# Mutations at the interface of an antibody Fv with acyl carrier protein

The target was acyl carrier protein from Rhodospirillales.

Target sequence: MHTLKRLMNVFSTVLEIDDETTIKNLEYNTIPKWDSVGHMQLIAAIETEFDILMETEQIIDMNCFDMACSILGDHGIDNITRK

Starting heavy (HC) and light (LC) chains, each numbered sequentially: VH: EVQLQQSGPELVKPGASVKMSCKASGYTLTTYLMHWVKQKPGQGLEWIGYINQKRGEIKYNEKFKGKATLTSDKSSSTAYMELSSLTSEDSAVYYCARRSGRRYWGQGTLVTVSA VL: DIVMTQSPATLSVTPGDRVSLSCRASQSLYYSLHWYRQKSHESPRLLIKYAHIQVSGIPSRFSGSGSGSDFTLSINSVEPEDVGVYYCQNSLNGPMTFGSGTKLEIK

Here is the predicted structure of the unmutated complex.
């Protein structure tokens, strides 16, 4: 499965949002489901999906979908964006 | 605090090989990518490759395939790079770098290739 | 392969000047762009991560902007200690791709 789609599915499942455009424009702590509790649930789900362990600084930095893509790149997760 | 401590400078002859080390402390090496970067005197930074111990993945810049060999030892939290068939073009400072979190860099290992 | 293009190659300034350093990527990086300063005989030091996030301990005169493929590092009042070479670095995929650097000099 394409890496971008896998990440989108994790966001969709944890945040209970089906619309990909909404997810792509969403920011931490701007909706009730993505508060500090939802954030840690999202982190854990990403860690499980991609078999990675995030550092404290990465957890703090991940405030939107595009930032999550960037952080996955730091863990060597390829094919998040292809051109 | 995370630190990347690199092995000391090397003075080597053309045609020889050299193996340098990068010891990580403050975390396990197997969780993160360890990158290697070359910098010739007065020049820019050139990516050599990375090793990902957790996934068993090693990736090289095409320019360095056959020149550099990346390995690591999980038990000592140490990554290694070996450069083979040395020429004067290999004289440089070689950095190890970790790209996650605070993007830590080692202090560099100076390699001088001299007849 | 992602190509990083930095400009200008050299920037000669007077202390107190506001300067901007440019970095362009051959494809969209989202926020996967980081800025380093390297002083003589030192390893590179991270200034800005993810295009715009200031690193703890870095003077507030350094700021970053941009996303996608066009990024800027700004120094709003250059100090003599800012002499060095500035590199942008891409982290979108596994490779660490660097720009060619901008050398900052004091007149």
């Amino acid at each position: 499965m394409h890496t971008l789609k896998r990440l989108m599915n994790v966001f969709s499942t944890v945040l209970e949002i089906d619309d990909e455009t909404t997810i792509k424009n969403l920011e931490y702590n701007t909706i009730p489901k993505w508060d500090s509790v939802g954030h840690m649930q999202l982190i854990a789900a990403i860690e499980t999906e991609f078999d990675i362990l995030m550092e404290t600084e990465q957890i703090i930095d991940m405030n939107c979908f595009d930032m999550a893509c960037s952080i996955l790149g730091d863990h060597g997760i390829d094919n998040i964006t292809r051109k | 605090e995370v630190q990347l401590q690199q092995s000391g400078p090397e003075l080597v002859k053309p045609g020889a090989s050299v193996k340098m080390s990068c010891k990580a402390s403050g975390y396990t090496l197997t969780t993160y990518l360890m990158h290697w970067v070359k910098q010739k005197p007065g020049q820019g930074l050139e990516w050599i490759g990375y090793i990902n111990q957790k996934r068993g993945e090693i990736k090289y810049n095409e320019k360095f395939k056959g020149k550099a060999t990346l390995t690591s030892d999980k038990s000592s939290s140490t990554a290694y790079m070996e450069l083979s068939s040395l020429t004067s073009e290999d004289s440089a400072v070689y950095y190890c770098a970790r790209r996650s979190g605070r993007r830590y860099w080692g202090q560099g290992t100076l390699v001088t290739v001299s007849a | 392969d992602i190509v990083m293009t930095q400009s200008p190659a050299t920037l000669s300034v007077t202390p107190g000047d506001r300067v901007s350093l440019s970095c362009r990527a051959s494809q969209s990086l989202y926020y996967s762009l980081h800025w380093y300063r390297q002083k003589s005989h030192e390893s590179p030091r991270l200034l800005i991560k993810y295009a715009h996030i200031q690193v703890s301990g870095i003077p507030s005169r350094f700021s970053g902007s941009g996303s996608g493929s066009d990024f800027t590092l700004s120094i709003n009042s250059v100090e003599p200690e800012d002499v060095g070479v500035y590199y942008c670095q891409n982290s979108l995929n596994g490779p660490m791709t660097f720009g060619s650097g901008t050398k900052l000099e004091i007149k």

All structures and binding effects described here were predicted by computation, and none was measured.

## The light chain loops and their neighbours

The first step combined LC K49N, N93S and G94Y, and scored far below the starting design, which remained the template. LC K49 had formed a salt bridge with target D61, the LC G94 backbone had hydrogen-bonded to target D78, and LC N93 had made only glancing contact. The variant could not be placed reliably, so lost charge pairing and crowding at the glycine were only possible explanations.

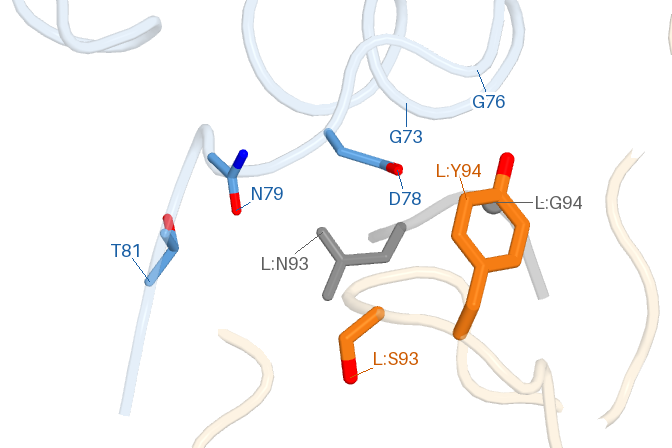
LC G94Y and N93S, overlaid on the template pose near target D78, N79 and T81, with old side chains gray, new ones orange and target residues blue. Throughout, dashed lines are the polar contacts of just the one model drawn; some don't hold up in repeat predictions, and the text doesn't count them.

In step 2, HC G101S with LC Y30I and Y31D reduced predicted binding. HC S101 added side-chain hydrogen bonds to target E55 and E57, and LC I30 still rested against target D66. LC D31, however, gave up the tyrosine's packing against target D66 and M67, plausibly because a carboxylate was repelled by this acidic patch.

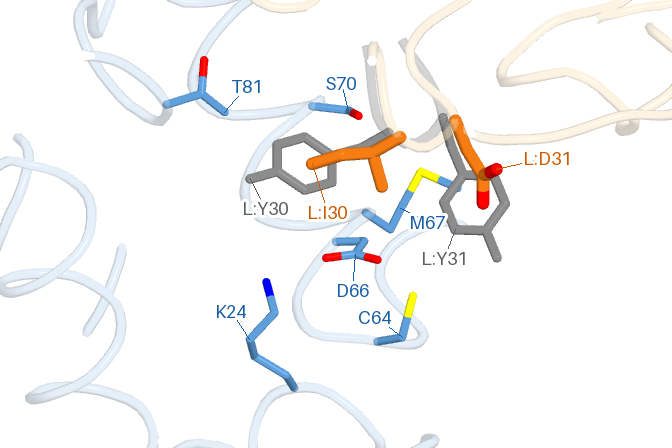
LC Y30I and Y31D beside target D66, M67 and S70.

A large predicted loss followed LC Y31S and G94L in step 3. No dependable pose emerged, although the pair again removed an aromatic contact with target D66 and M67 and enlarged the glycine beside target D78.

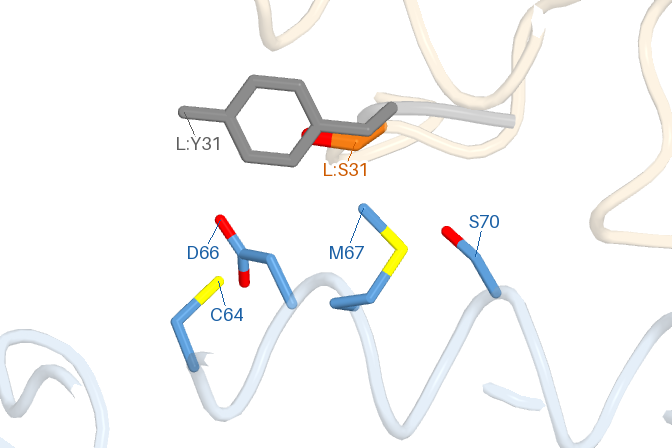
LC Y31S with target C64, D66, M67 and S70.

## The heavy chain loops near target D51 and E55

Step 4, comprising HC K54I, LC I53F and LC N93K, ranked worse than the template. LC F53 made fuller contact with target D61 and M67, and LC K93 lay against target D78. These additions may not have offset the salt bridge and backbone hydrogen bond to target D51 that disappeared with HC K54.

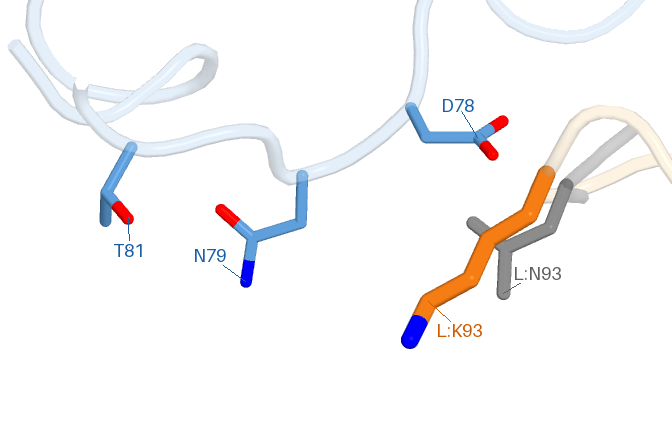
LC N93K near target D78, N79 and T81.

HC R55M, HC S100K and LC S91N were together predicted to be damaging in step 5. HC K100 replaced a hydrogen bond to target E55 with a salt bridge, but HC R98 and G101 lost their bonds to that glutamate, suggesting competition for it. LC N91 gained a hydrogen bond to target D74, while HC M55 lacked the arginine's bond to the target D51 backbone.

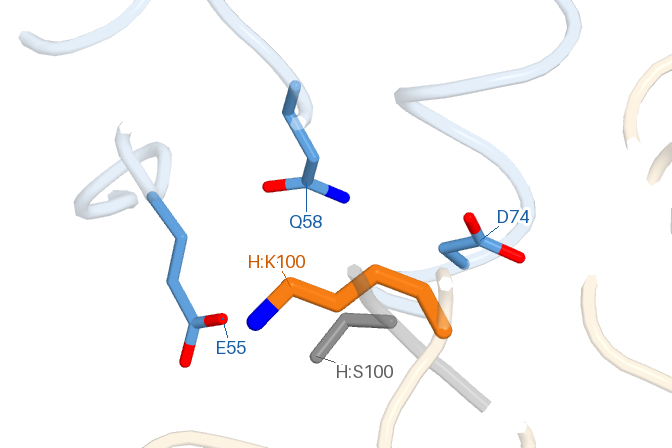
HC S100K with target E55, Q58 and D74.

Predicted binding was essentially unchanged by HC Y32R and G101E in step 6, and the template was retained. HC R32 lost the tyrosine's contacts with target E55. HC E101 kept its backbone bond to that residue but brought a like charge near target E57. New hydrogen bonds from LC N93 to the target backbone at N79 and I80 may have compensated.

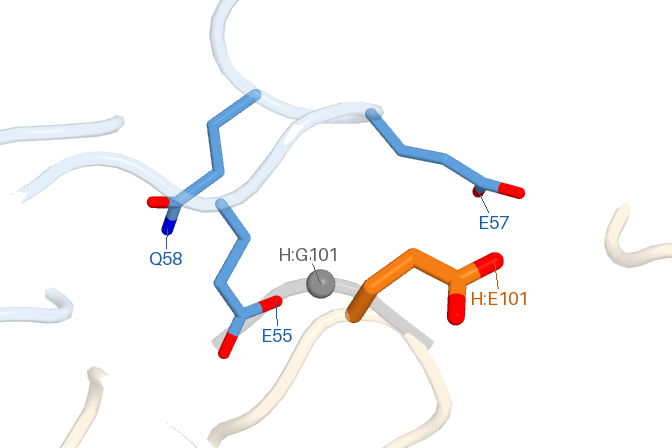
HC G101E beside target E55, E57 and Q58.

Step 7 paired HC Y32R with HC L29Q and ranked better, becoming the template. This time HC R32 exchanged the contacts with target E55 for a hydrogen bond to the target D51 backbone, and HC R55 gained a salt bridge with that aspartate. HC position 29 had no stable target contact before or after. Added positive charge plausibly suited the acidic surface, but neither mutation was tested alone.

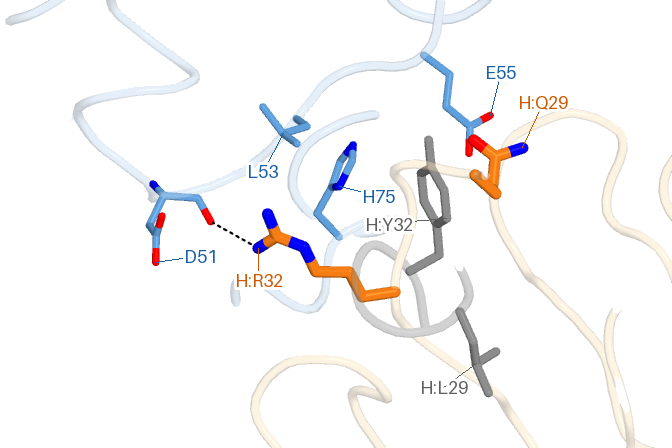
HC Y32R and L29Q with target D51, L53, E55 and H75.

## The target helix at S70 and the loop beyond it

In step 8, HC R55H with LC S32Q and H52F scored far below the new template. HC R55 had paired with target D51, LC S32 had bonded to target S70 through both backbone and side chain, and LC H52 had only grazed target M67. Glutamine may have been too long for the serine's site, but there was no reliable pose to confirm this.

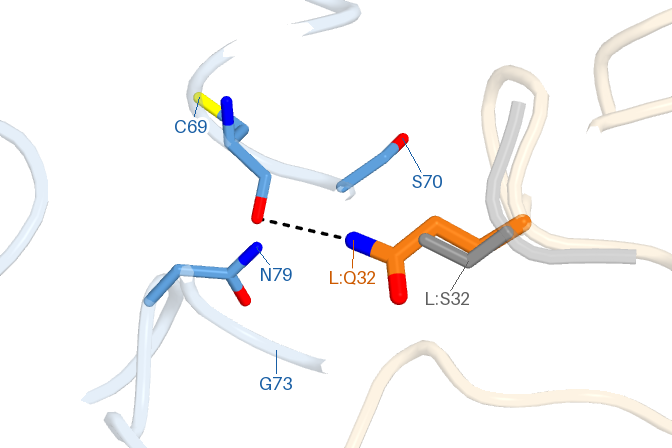
LC S32Q near target C69, S70, G73 and N79.

Predicted binding was also greatly reduced in step 9, by HC T30V, LC S32H and LC G94Y. In the template, HC T30 lay against target L53, LC S32 bonded to target S70, and LC G94 skirted target G76 and D78. The variant's placement was uncertain, as in every earlier step that enlarged either of these small LC residues.

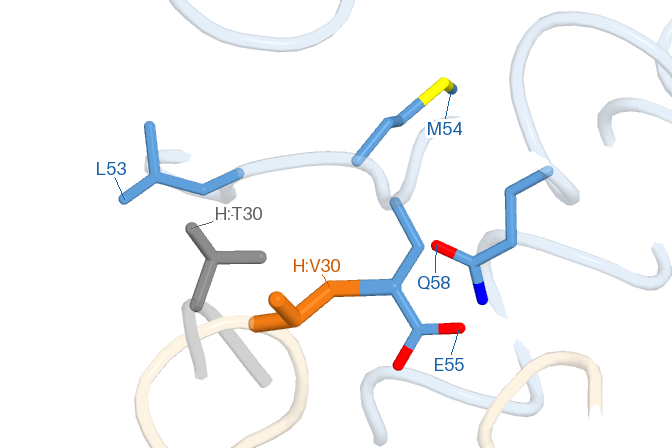
HC T30V with target L53, M54, E55 and Q58.

Step 10 introduced HC L33R, HC G101S and LC Y30I, and produced a large predicted gain that was carried forward. Where HC L33 had touched target H75, the arginine lay along target G76 and formed a salt bridge with target D78. HC S101 kept the backbone bond to target E55 and added a hydrogen bond to target E57. LC I30 retained target D66 while trading target C69 and R82 for T81.

The latter two mutations had also appeared in step 2. The contrast suggested that HC R33 helped here, that LC D31 had hurt there, or both, although the templates differed.

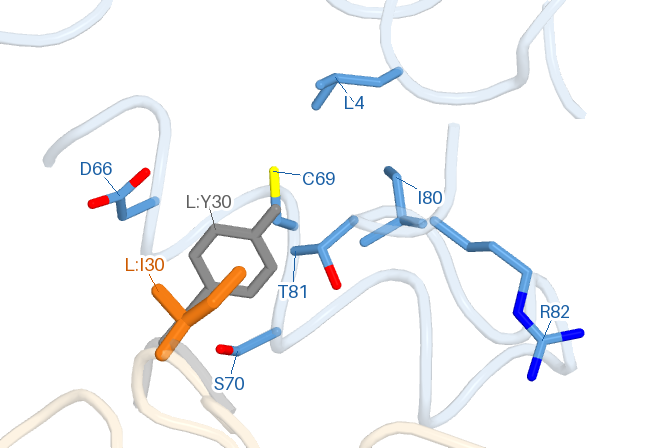
LC Y30I among target D66, C69, S70, T81 and R82.

## The contacts surrounding target D74

HC S101K, HC R103P and LC Y50F ranked far worse than this template in step 11. Proline removed the salt bridge to target D74, and phenylalanine preserved packing against target M67, S70 and I71 but lacked the hydroxyl that had bonded to D74. HC K101 contacted target E57 but no longer bonded to target E55. The pose shifted and HC R33 lost its pairing with target D78, suggesting that the removed polar contacts had helped to orient the Fv.

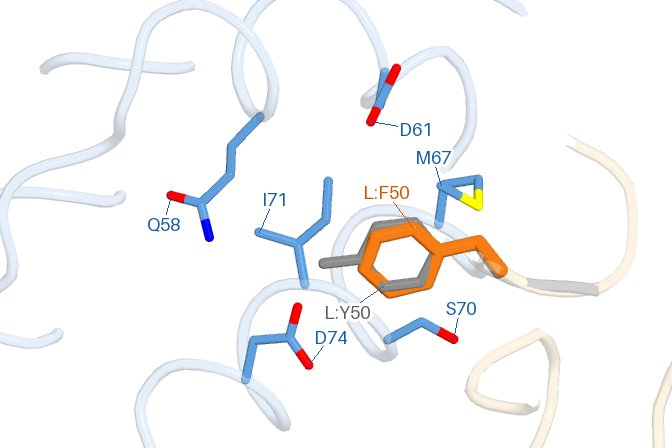
LC Y50F with target M67, S70, I71 and D74.

Step 12, with HC R99A, HC R103E and LC Y50R, gave a predicted loss. The HC mutations removed a hydrogen bond to the target G73 backbone and the salt bridge to target D74. LC R50 formed its own bridge to D74, but the pose moved and HC R33 and S101 lost polar contacts. Supplying the charge from the other chain apparently did not substitute for the original arrangement.

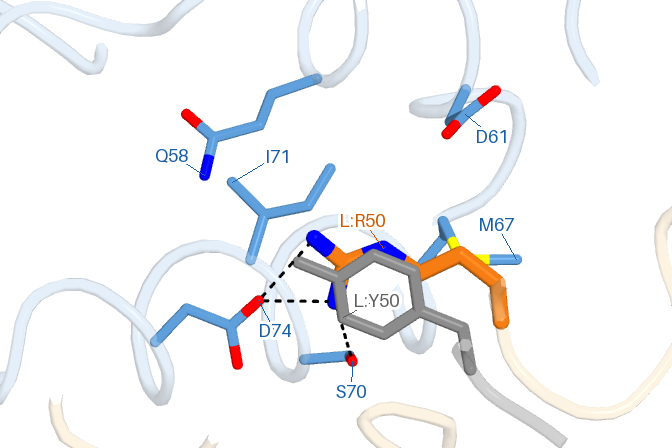
LC Y50R beside target D61, M67, S70, I71 and D74.

LC S91H and L92H were predicted to be highly damaging in step 13. LC H91 made closer contact with target D74 than serine had, whereas LC H92 lost the bond between its backbone and that of target N79. The salt bridge from HC R33 to target D78 also vanished, perhaps because the rings disturbed the fit against this target loop.

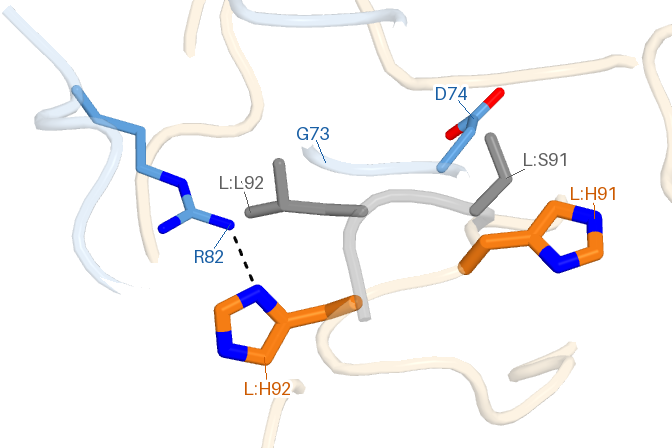
LC S91H and L92H near target G73, D74 and R82, with the template overlaid on the variant's pose.

In step 14, LC Y31A and Y50V scored far below the template. Alanine retained little of the packing against target D66 and M67. Valine touched those residues but lost the tyrosine's contacts with target S70, I71 and D74. The Fv shifted, and HC R103 lost its bridge to target D74, consistent with the tyrosines having seated the binder on the helix.

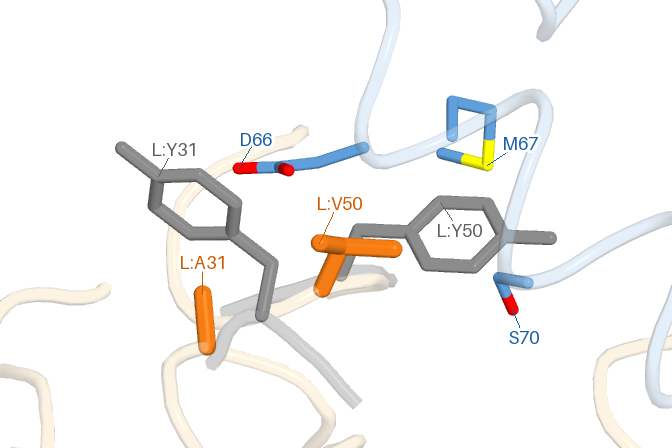
LC Y31A and Y50V near target D66, M67 and S70, with the template overlaid on the variant's pose.

Step 15 combined the reversion HC R32Y with HC Q53P and LC Y31N, and predicted binding was greatly reduced. HC Y32 hydrogen-bonded to target E55, Q58 and H75 but could not reproduce the arginine's salt bridge to E55 in this template. LC N31 bonded to target S70 without covering target D66 and M67, and HC position 53 remained without stable contact. The new hydrogen bonds seemed a poor exchange for charge pairing and aromatic packing.

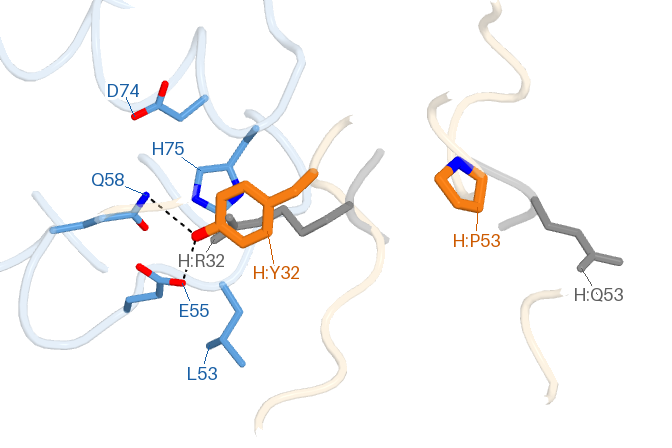
HC R32Y and Q53P with target E55, Q58, D74 and H75.

HC T30Q, HC R99P and LC L29I improved predicted binding in step 16 and were kept. HC P99 rested against target D74 in place of the arginine's hydrogen bond to the target G73 backbone. HC position 30 made no lasting contact in either design, and LC position 29 only brushed target S70. Packing was added between HC S101 and target E57, and between LC I30 and target S70. Proline may have stiffened its loop favorably, but the contacts did not clearly explain the gain.

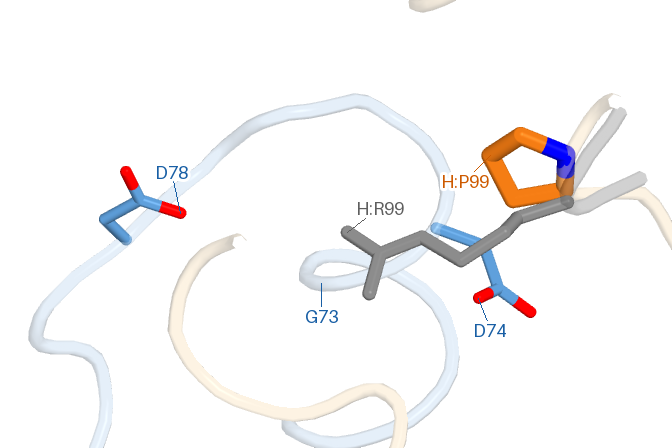
HC R99P beside target G73, D74 and D78.

## The interface as a whole

The design from step 16 was the best overall and ranked far better than the start. It carried HC L29Q, T30Q, Y32R, L33R, R99P and G101S, with LC L29I and Y30I, and its interface was modelled with confidence.

Final sequences: VH: EVQLQQSGPELVKPGASVKMSCKASGYTQQTRRMHWVKQKPGQGLEWIGYINQKRGEIKYNEKFKGKATLTSDKSSSTAYMELSSLTSEDSAVYYCARPSSRRYWGQGTLVTVSA VL: DIVMTQSPATLSVTPGDRVSLSCRASQSIIYSLHWYRQKSHESPRLLIKYAHIQVSGIPSRFSGSGSGSDFTLSINSVEPEDVGVYYCQNSLNGPMTFGSGTKLEIK

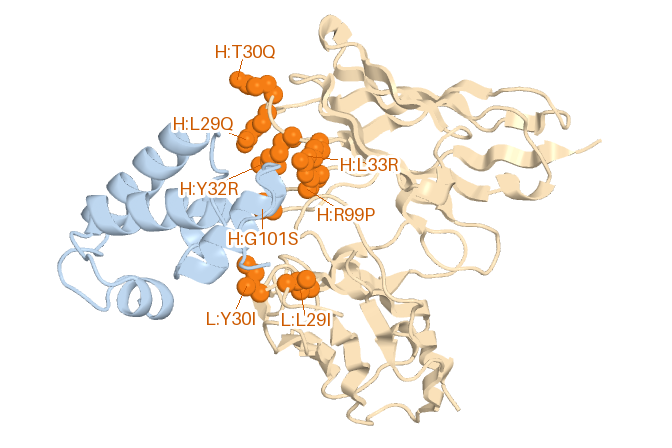
The final complex, with the target pale blue, the binder pale orange and side chains that differ from the start shown as orange spheres.

Because mutations were always made in groups, the preferences at single positions remained inferences. The predictions favored positive side chains placed at particular target carboxylates: HC R32 at E55, HC R33 at D78, HC R102 at E57, HC R103 at D74, and LC K49 at E57 and D61. A small hydrogen-bonding residue, HC S101, complemented these at target E55 and E57. Against the target helix from D66 to D74, they favored tyrosines at LC 31 and 50, supported by nonpolar packing from LC I30 and HC P99. Small residues were preferred at LC S32, facing target S70, and LC G94, facing target D78.

The predictions disfavored combinations that enlarged LC S32, S91 or G94, replaced LC Y31 or Y50, or removed HC R103. Positive charge alone was insufficient, since every variant that introduced a lysine ranked worse. The favored binder paired its charges with the acidic surface while preserving aromatic packing and a close backbone fit.